Shaping a nanobody against a UPF0033 domain

The target was a UPF0033 domain-containing protein from Rhodospirillales, possibly just one domain of the full protein.

Target sequence: MTIEKKHFLDITADVCPMTFVKTRLLIEKMSSGENAEIRLVGAEPIENVPASVRELGHTVLKIEPEEQDSKSGDNIVHLLTIHKN

The binder was a 125-residue nanobody, numbered here sequentially rather than by an antibody scheme.

Starting sequence: QVQLVESGGGSVQAGGSLRLSCAASGSTDSIDFMGWFRQAPGKEREGVAALLIGSGFKYYANSVKGRFTVSLDNAKNTVYLQMNSLKPEDTALYYCAALSFEEFSGYSGNDLNYWGQGTQVTVSA

The two are predicted to dock like this:
Amino acid sequence: MTIEKKHFLDITADVCPMTFVKTRLLIEKMSSGENAEIRLVGAEPIENVPASVRELGHTVLKIEPEEQDSKSGDNIVHLLTIHKN
Amino acid sequence: QVQLVESGGGSVQAGGSLRLSCAASGSTDSIDFMGWFRQAPGKEREGVAALLIGSGFKYYANSVKGRFTVSLDNAKNTVYLQMNSLKPEDTALYYCAALSFEEFSGYSGNDLNYWGQGTQVTVSA
């Protein structure tokens, strides 16, 4: 089994436009065929960052809660996995 | 380190134009991003326009799309913001910012590494 190189970006402390800017910078430094994981939180980044990845011509492999545990109404951190085409 | 100096602010009537400049000096080789932010009295600072140095990709806030243009002169290490069709709501202190993007690893915080002093833009009705 060949393991593809994997990148990681944590934007849970960022707000627009820095969530998008940092995601774009990450993709620009990746090579075709590489994957990345991106930690993000908040309704707007959870919807818009994956949409931006697709608009750039790359693939969203999955986006899912990092952990399903809270009953306090806290924002749920998500892990977004992308593939650079 | 990197120093950023803004210029080109001033007062204009609505519908007018201004061009802001941000000259970068010092250790500029590692800068990946340059951008413009603004802050009006009593409001939080907001991103206006950005340019990713390697690709030339440009971002604009929805409120300025079609009116503002960001550009770069690599020979002078200077980023510009051309502001056309100015409105009173564009009145703010405008800041230049730059970011060096580290290796492919986790990033946290609002890491704009360098900020300029700001230049005032005032648009009267």

The site centred on a target helix, where nonpolar Pro17, Met18, Phe20, Val21, Leu25 and Leu26 lay among charged Lys22, Arg24, Glu28 and Lys29. Every structure and every change in binding that follows was predicted, not measured. A script chose the edits, always applying them to the running best, which at first was the starting nanobody.

1. With Asp32→Ile and Phe33→Leu in CDR1, the predicted association with the target deteriorated. Asp32 had rested against the target's Leu25 and formed a salt bridge with its Lys29, while Phe33 covered its Val21. The variant could not be placed reliably. Isoleucine cannot pair with lysine, which may have mattered, but the two edits could not be separated.

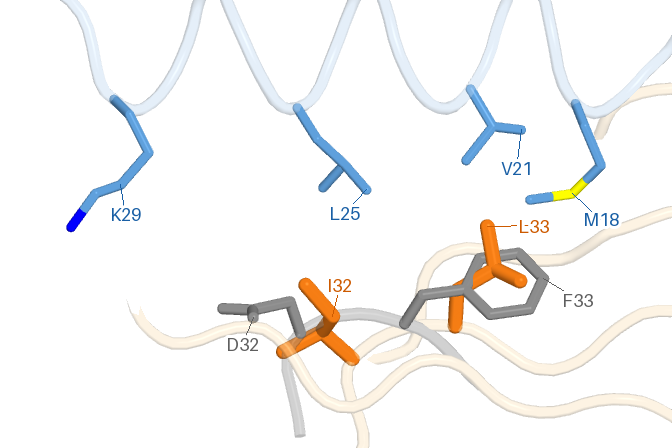
Asp32→Ile and Phe33→Leu near Met18, Val21, Leu25 and Lys29, with old side chains gray, new ones orange and target residues blue. Only one of the repeated predictions is pictured each time, with dashes for its possible hydrogen bonds; only those that persist from model to model count as bonds in the text.

2. Here Tyr59→Phe in CDR2 and Gly106→Leu in CDR3 kept computed binding steady. Without its hydroxyl, ring 59 moved from the target's Pro17 to Phe20, Val21 and Arg24. Leu106 only skimmed the surface, and the binder's Tyr107 settled against the target's Phe8. The hydroxyl seemed dispensable, but neither edit was kept.

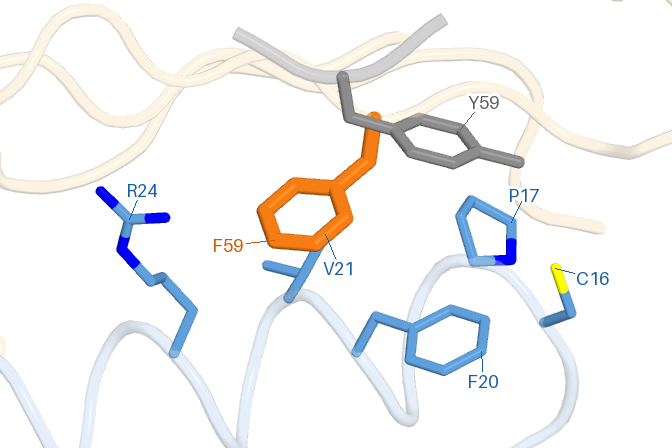
Tyr59→Phe beside the target's Pro17, Phe20, Val21 and Arg24.

3. The bottom line on Ala50→Thr, Tyr59→Arg, Phe101→Leu and Gly109→Leu was poorer predicted binding. No dependable complex emerged. In CDR3, Phe101 had spanned the target's Leu25, Leu26 and Lys29, so shrinking it was one plausible cause. Bringing Arg59 to an already positive helix was another.

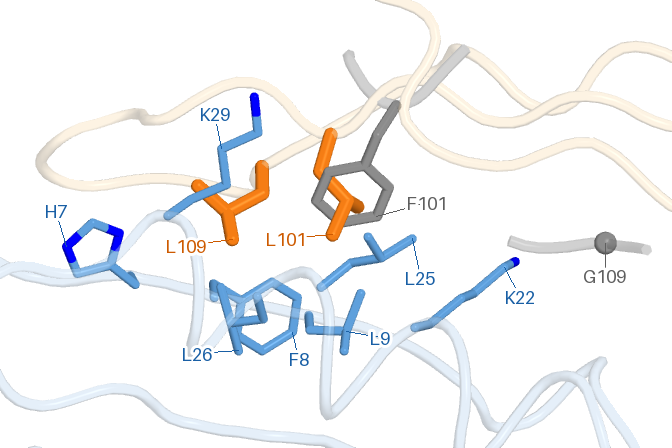
Phe101→Leu and Gly109→Leu with the target's Phe8, Leu9, Leu25, Leu26 and Lys29.

4. With Leu52→Arg and Ser55→Thr in CDR2, the modelled association weakened. Leu52 had lain against the target's Arg24 and Leu25, and Ser55 had hydrogen-bonded to its Glu28. The new binding geometry was uncertain, but arginine could have spoiled a nonpolar contact while putting like charges together.

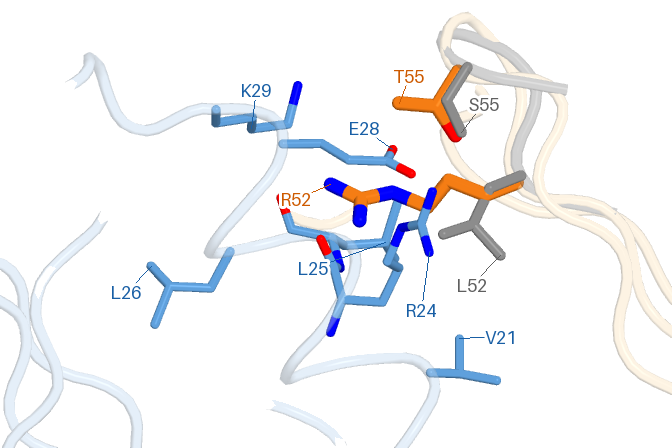
Leu52→Arg and Ser55→Thr, laid onto the earlier pose, near the target's Arg24, Leu25 and Glu28.

5. Here Leu52→Ala and Ser105→Gly lowered predicted binding. Again the nanobody found no trustworthy position. Ser105 had merely grazed the target's Phe8, so suspicion fell on alanine being too short to cover Arg24 and Leu25, although glycine might also have loosened CDR3.

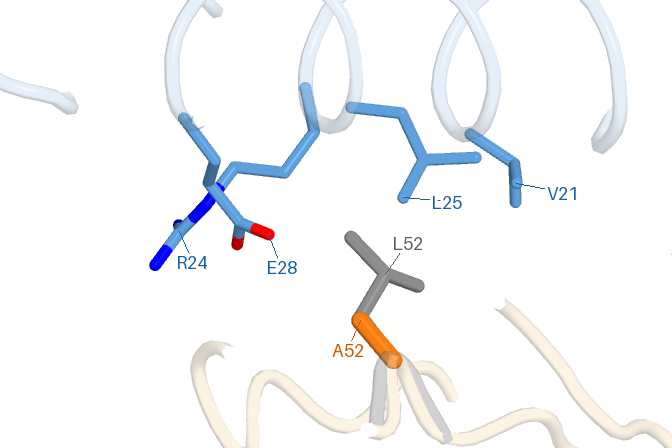
Leu52→Ala, laid onto the earlier pose, near the target's Val21, Arg24 and Leu25.

6. For Phe33→Tyr and Ser108→Gly, the bottom line was essentially unaffected binding in the prediction. Tyr33 kept the target's Val21 and also reached Met18, while Gly108 brushed its Asp10. Position 33 apparently had room for a hydroxyl, but the starting design stayed the running best.

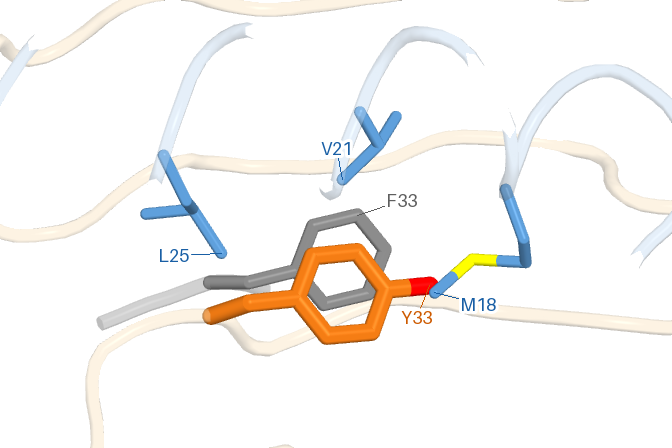
Phe33→Tyr beside the target's Met18, Val21 and Leu25.

7. With Ser55→Thr and Phe104→Tyr, the computed association seemed to hold. Thr55 preserved the hydrogen bond to the target's Glu28 and leaned against that residue too. Tyr104 gave up phenylalanine's faint contacts with the target's His7, Phe8 and Leu26. Neither edit was retained, but tolerance of Thr55 pointed to Arg52 as the likelier trouble in variant 4.

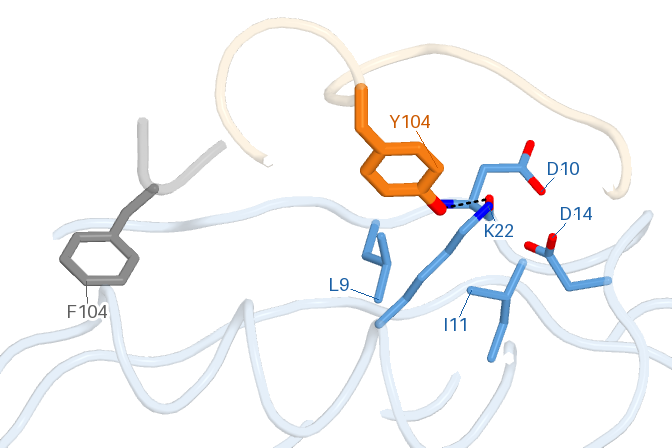
Phe104→Tyr, with the old binder laid onto the new pose, near the target's Leu9, Asp10 and Lys22.

8. Here Phe33→Tyr, Leu52→Met, Phe104→Arg and Tyr107→Lys left predicted binding about level. Methionine, nonpolar and close to leucine in size, still covered the target's Arg24 and Leu25, and Tyr33 again reached Met18. Arg104 and Lys107 engaged little or nothing. Despite added contacts elsewhere, including a hydrogen bond from the binder's Glu103 to the target's His7, the running best stood.

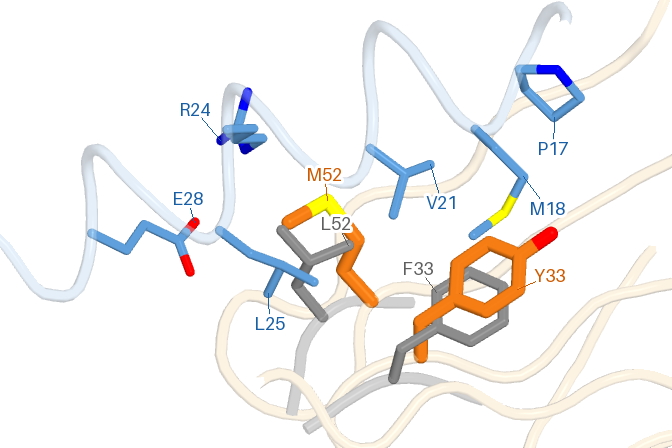
Leu52→Met and Phe33→Tyr with the target's Met18, Val21, Arg24 and Leu25.

9. The bottom line on Phe104→Thr and Asn110→Thr was no real change in modelled binding. Neither threonine made lasting contact, and the residues they replaced had offered little. A salt bridge appeared between the binder's Glu103 and the target's Lys5 without evident benefit, and the edits were dropped.

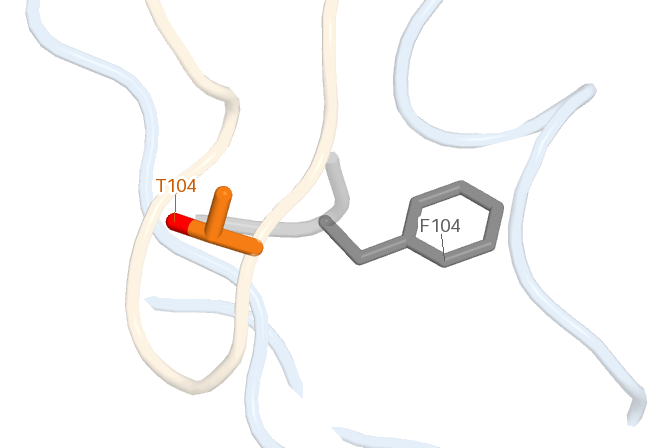
Phe104→Thr, with the old binder laid onto the new pose and no target residue close enough to draw.

10. With Phe104→Val and Gly109→Asn, the predicted association stayed much the same. Val104 grazed the target's Phe8, and Asn109 its Asp10 and Lys22. Position 104 had now accepted aromatic, charged, polar and small nonpolar residues, as one would expect outside the interface core. The starting design remained in place.

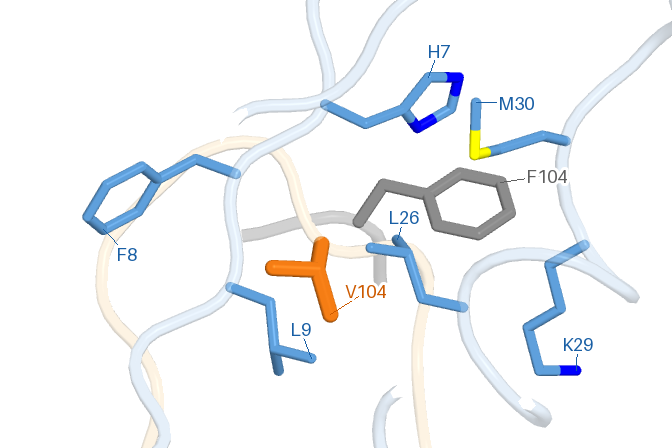
Phe104→Val near the target's His7, Phe8 and Leu26.

11. Here Asp111→Glu and Asn113→Met in CDR3 raised predicted binding. Asp111 had scarcely reached the target's Lys22, whereas glutamate, one carbon longer, lay along it and formed a salt bridge. Met113 added a nonpolar contact with the target's Met18 where asparagine had nothing stable. Either could have contributed, and both entered the new running best.

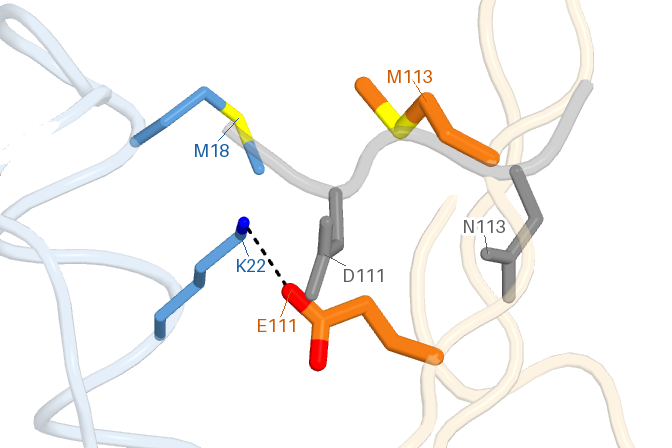
Asp111→Glu and Asn113→Met, with the old binder laid onto the new pose, beside the target's Met18 and Lys22.

12. For Gly54→Arg in CDR2 and Glu103→Leu in CDR3, the bottom line was improved computed binding. Neither old residue had held the target steadily. Leu103 now nestled against its His7, Leu26 and Lys29, whose side chains all offer nonpolar surface. Arg54 sat near the like charge of Lys29, so the leucine seemed the likelier source of the gain. Both were carried forward.

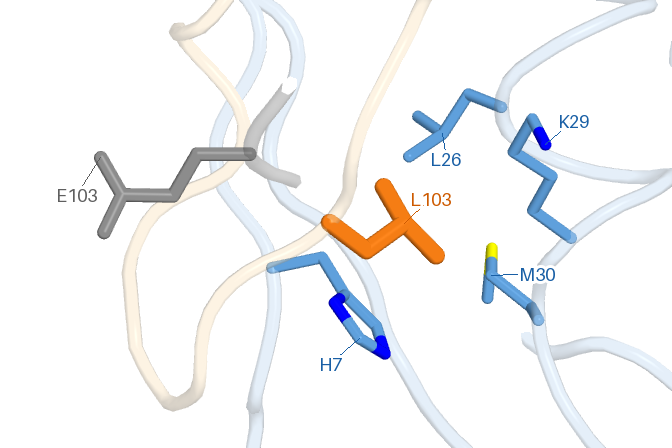
Glu103→Leu among the target's His7, Leu26, Lys29 and Met30.

13. With Phe57→Glu in CDR2 and Ser108→Glu in CDR3, the predicted association deteriorated. Phe57 had covered the target's Phe20 and Arg24, while Glu57 offered only a salt bridge to Arg24. Glu108 lost serine's slight contact with the target's Phe8. The bridge may not have repaid the lost packing in this setting, or Glu108 may have been the liability.

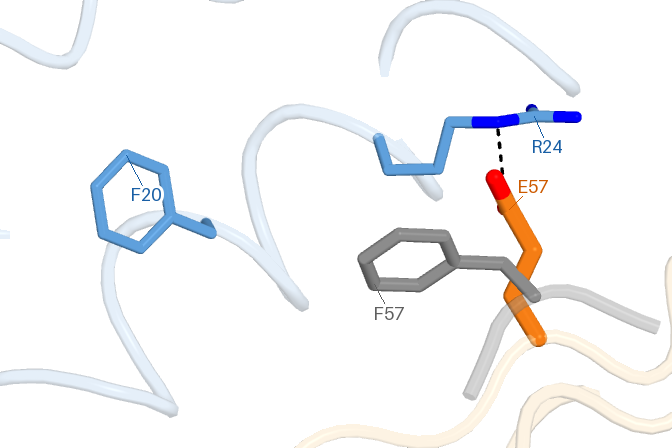
Phe57→Glu beside the target's Phe20 and Arg24.

14. Here Tyr107→Gly and Gly109→Val in CDR3 strengthened modelled binding. Both old residues had only skimmed the target's strand around Phe8. Now Gly107 made a backbone-to-backbone hydrogen bond with Phe8, and Val109 pressed against the target's Leu9. Shedding the bulky ring plausibly let the loop approach the strand, with valine adding nonpolar support. The pair joined the running best.

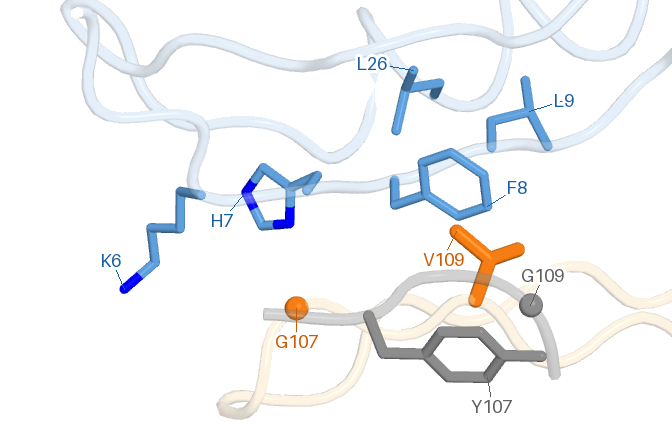
Tyr107→Gly and Gly109→Val along the target's Lys6, His7, Phe8 and Leu9.

15. The bottom line on Phe33→Met, Phe57→Glu, Phe104→Thr and Leu112→Lys was better predicted binding. Met33 covered the target's Met18 and Val21, as Phe33 by then did, and positions 104 and 112 had no stable contact before or after. Glu57 formed its salt bridge and this time also lay against the target's Arg24. The binder's Arg54 gained a bridge to the target's Glu28, though Ser55 lost its hydrogen bond there and Asp32 came near that like charge. Better charge pairing may explain the gain, but no edit was isolated. All four were kept, so Glu57 was evidently acceptable in this company.

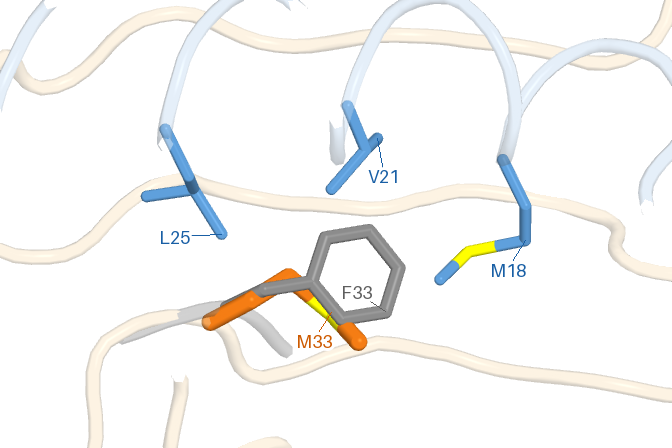
Phe33→Met beside the target's Met18, Val21 and Leu25.

16. With Leu52→Val, Glu57→Gln, Glu111→Trp and Met113→Val, the computed association worsened. Val52 kept leucine's partners, and Val113 lost only a faint touch on the target's Met18. However, neutral Gln57 and Trp111 gave up the salt bridges to its Arg24 and Lys22, and the binder's Arg54 released Glu28. Ser55 gained hydrogen bonds to the target's Arg24 and Glu28, which apparently could not replace those charge pairs.

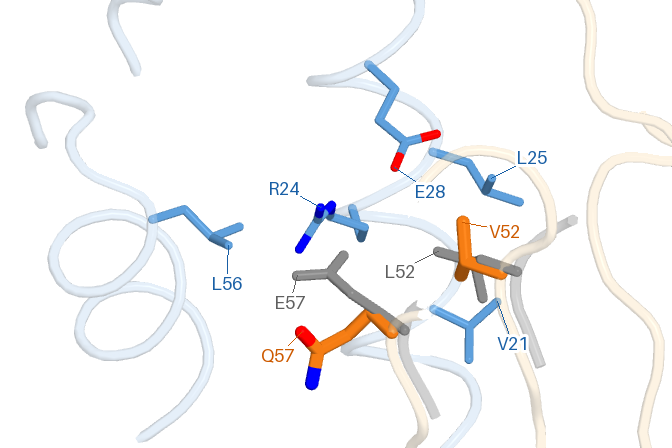
Leu52→Val and Glu57→Gln near the target's Val21, Arg24, Leu25 and Glu28.

17. Here Asp32→Glu and Ala50→Tyr lowered predicted binding. Glu32 kept the bridge to the target's Lys29, and Tyr50 spread over its Pro17, Met18 and Val21, where alanine had hardly touched. Elsewhere, the binder's Arg54 lost its bridge to Glu28, and Phe101 its backbone hydrogen bond to Lys29. The larger side chains may have nudged the interface out of register.

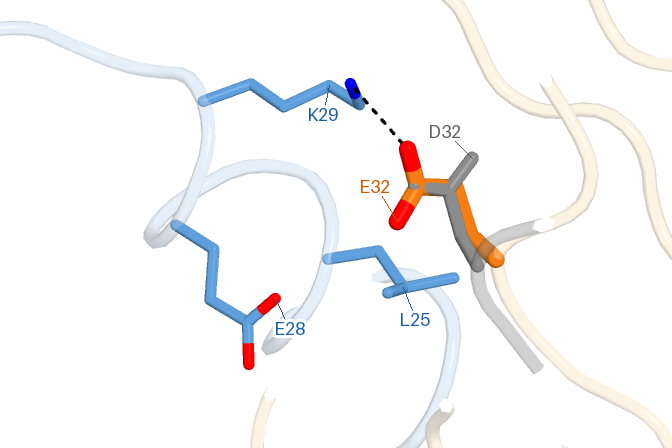
Asp32→Glu beside the target's Leu25, Glu28 and Lys29.

18. For Tyr59→Phe and Phe101→Glu, the bottom line was weaker modelled binding. Phe59 matched tyrosine's contacts, and that edit had been tolerated in variant 2. Phe101 had filled a patch formed by the target's Leu9, Lys22, Leu25 and Leu26. Glutamate kept the backbone hydrogen bond to Lys29 and added a bond to the backbone of Leu26, but packed only against Leu25. Swapping a ring for a charge among leucines was the probable cost.

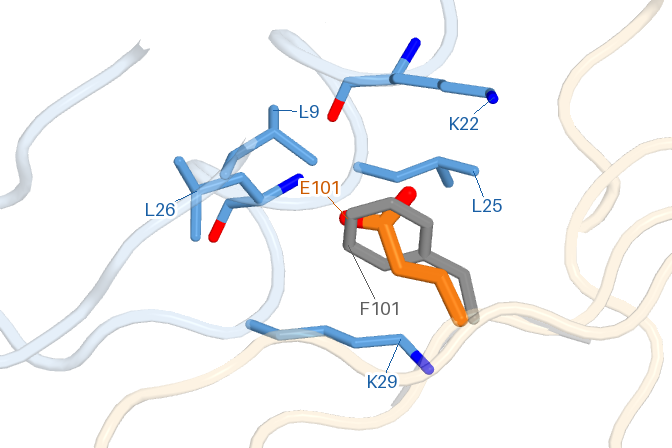
Phe101→Glu among the target's Leu9, Lys22, Leu25, Leu26 and Lys29.

19. With Leu52→Tyr and Leu103→Phe, the predicted association deteriorated sharply. Both rings kept the old contacts, with Tyr52 adding the target's Val21 and Phe103 its Leu26. Meanwhile, the binder's Met33 left Met18, and Arg54 lost its bridge to Glu28. Crowding was a possible cause, but the contacts did not explain so large a fall.

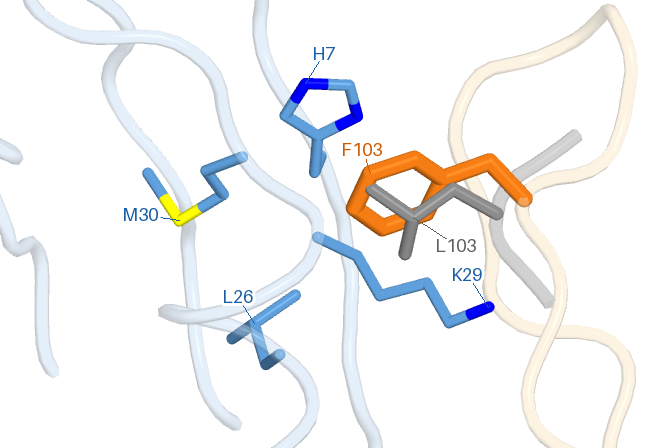
Leu103→Phe among the target's His7, Leu26, Lys29 and Met30.

The overall best was variant 15, which accumulated the edits of variants 11, 12, 14 and 15. Its interface was modelled with confidence, and its predicted binding was far better than that of the starting nanobody.

Final sequence: QVQLVESGGGSVQAGGSLRLSCAASGSTDSIDMMGWFRQAPGKEREGVAALLIRSGEKYYANSVKGRFTVSLDNAKNTVYLQMNSLKPEDTALYYCAALSFELTSGGSVNEKMYWGQGTQVTVSA

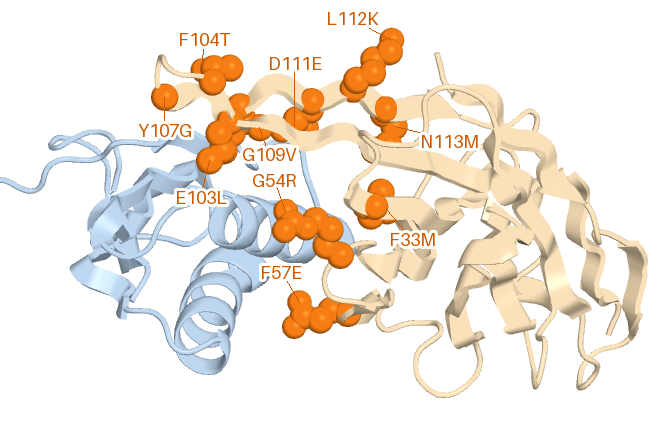
The final complex, with the target pale blue, the binder pale orange and side chains that differ from the start as orange spheres.

For this target, the predictions favored a well-fitted nonpolar core. The binder's Phe101 supplied a large ring over the target's Leu9, Leu25 and Leu26, and Leu103 reached its His7, Lys29 and Met30. Position 52 suited leucine or methionine against Arg24 and Leu25. Methionine or an aromatic residue at 33, together with framework Phe37, covered the area of Met18 and Val21, while a ring at 59 met Phe20, Val21 and Arg24.

Around that core, the predictions favored opposite charges within reach: the binder's Asp32, Glu57 and Glu111 facing the target's Lys29, Arg24 and Lys22 respectively, and Arg54 facing its Glu28. They also favored Gly107 with Val109, bringing CDR3 against the strand at Phe8 and Leu9. Position 104 seemed largely free to vary.

Since edits always came in groups, the warnings remained inferences. The predictions argued against charge at 52 or 101, much shorter residues at 52, removing the salt bridges, and forcing larger rings into 50, 52 or 103, even where they touched more of the target.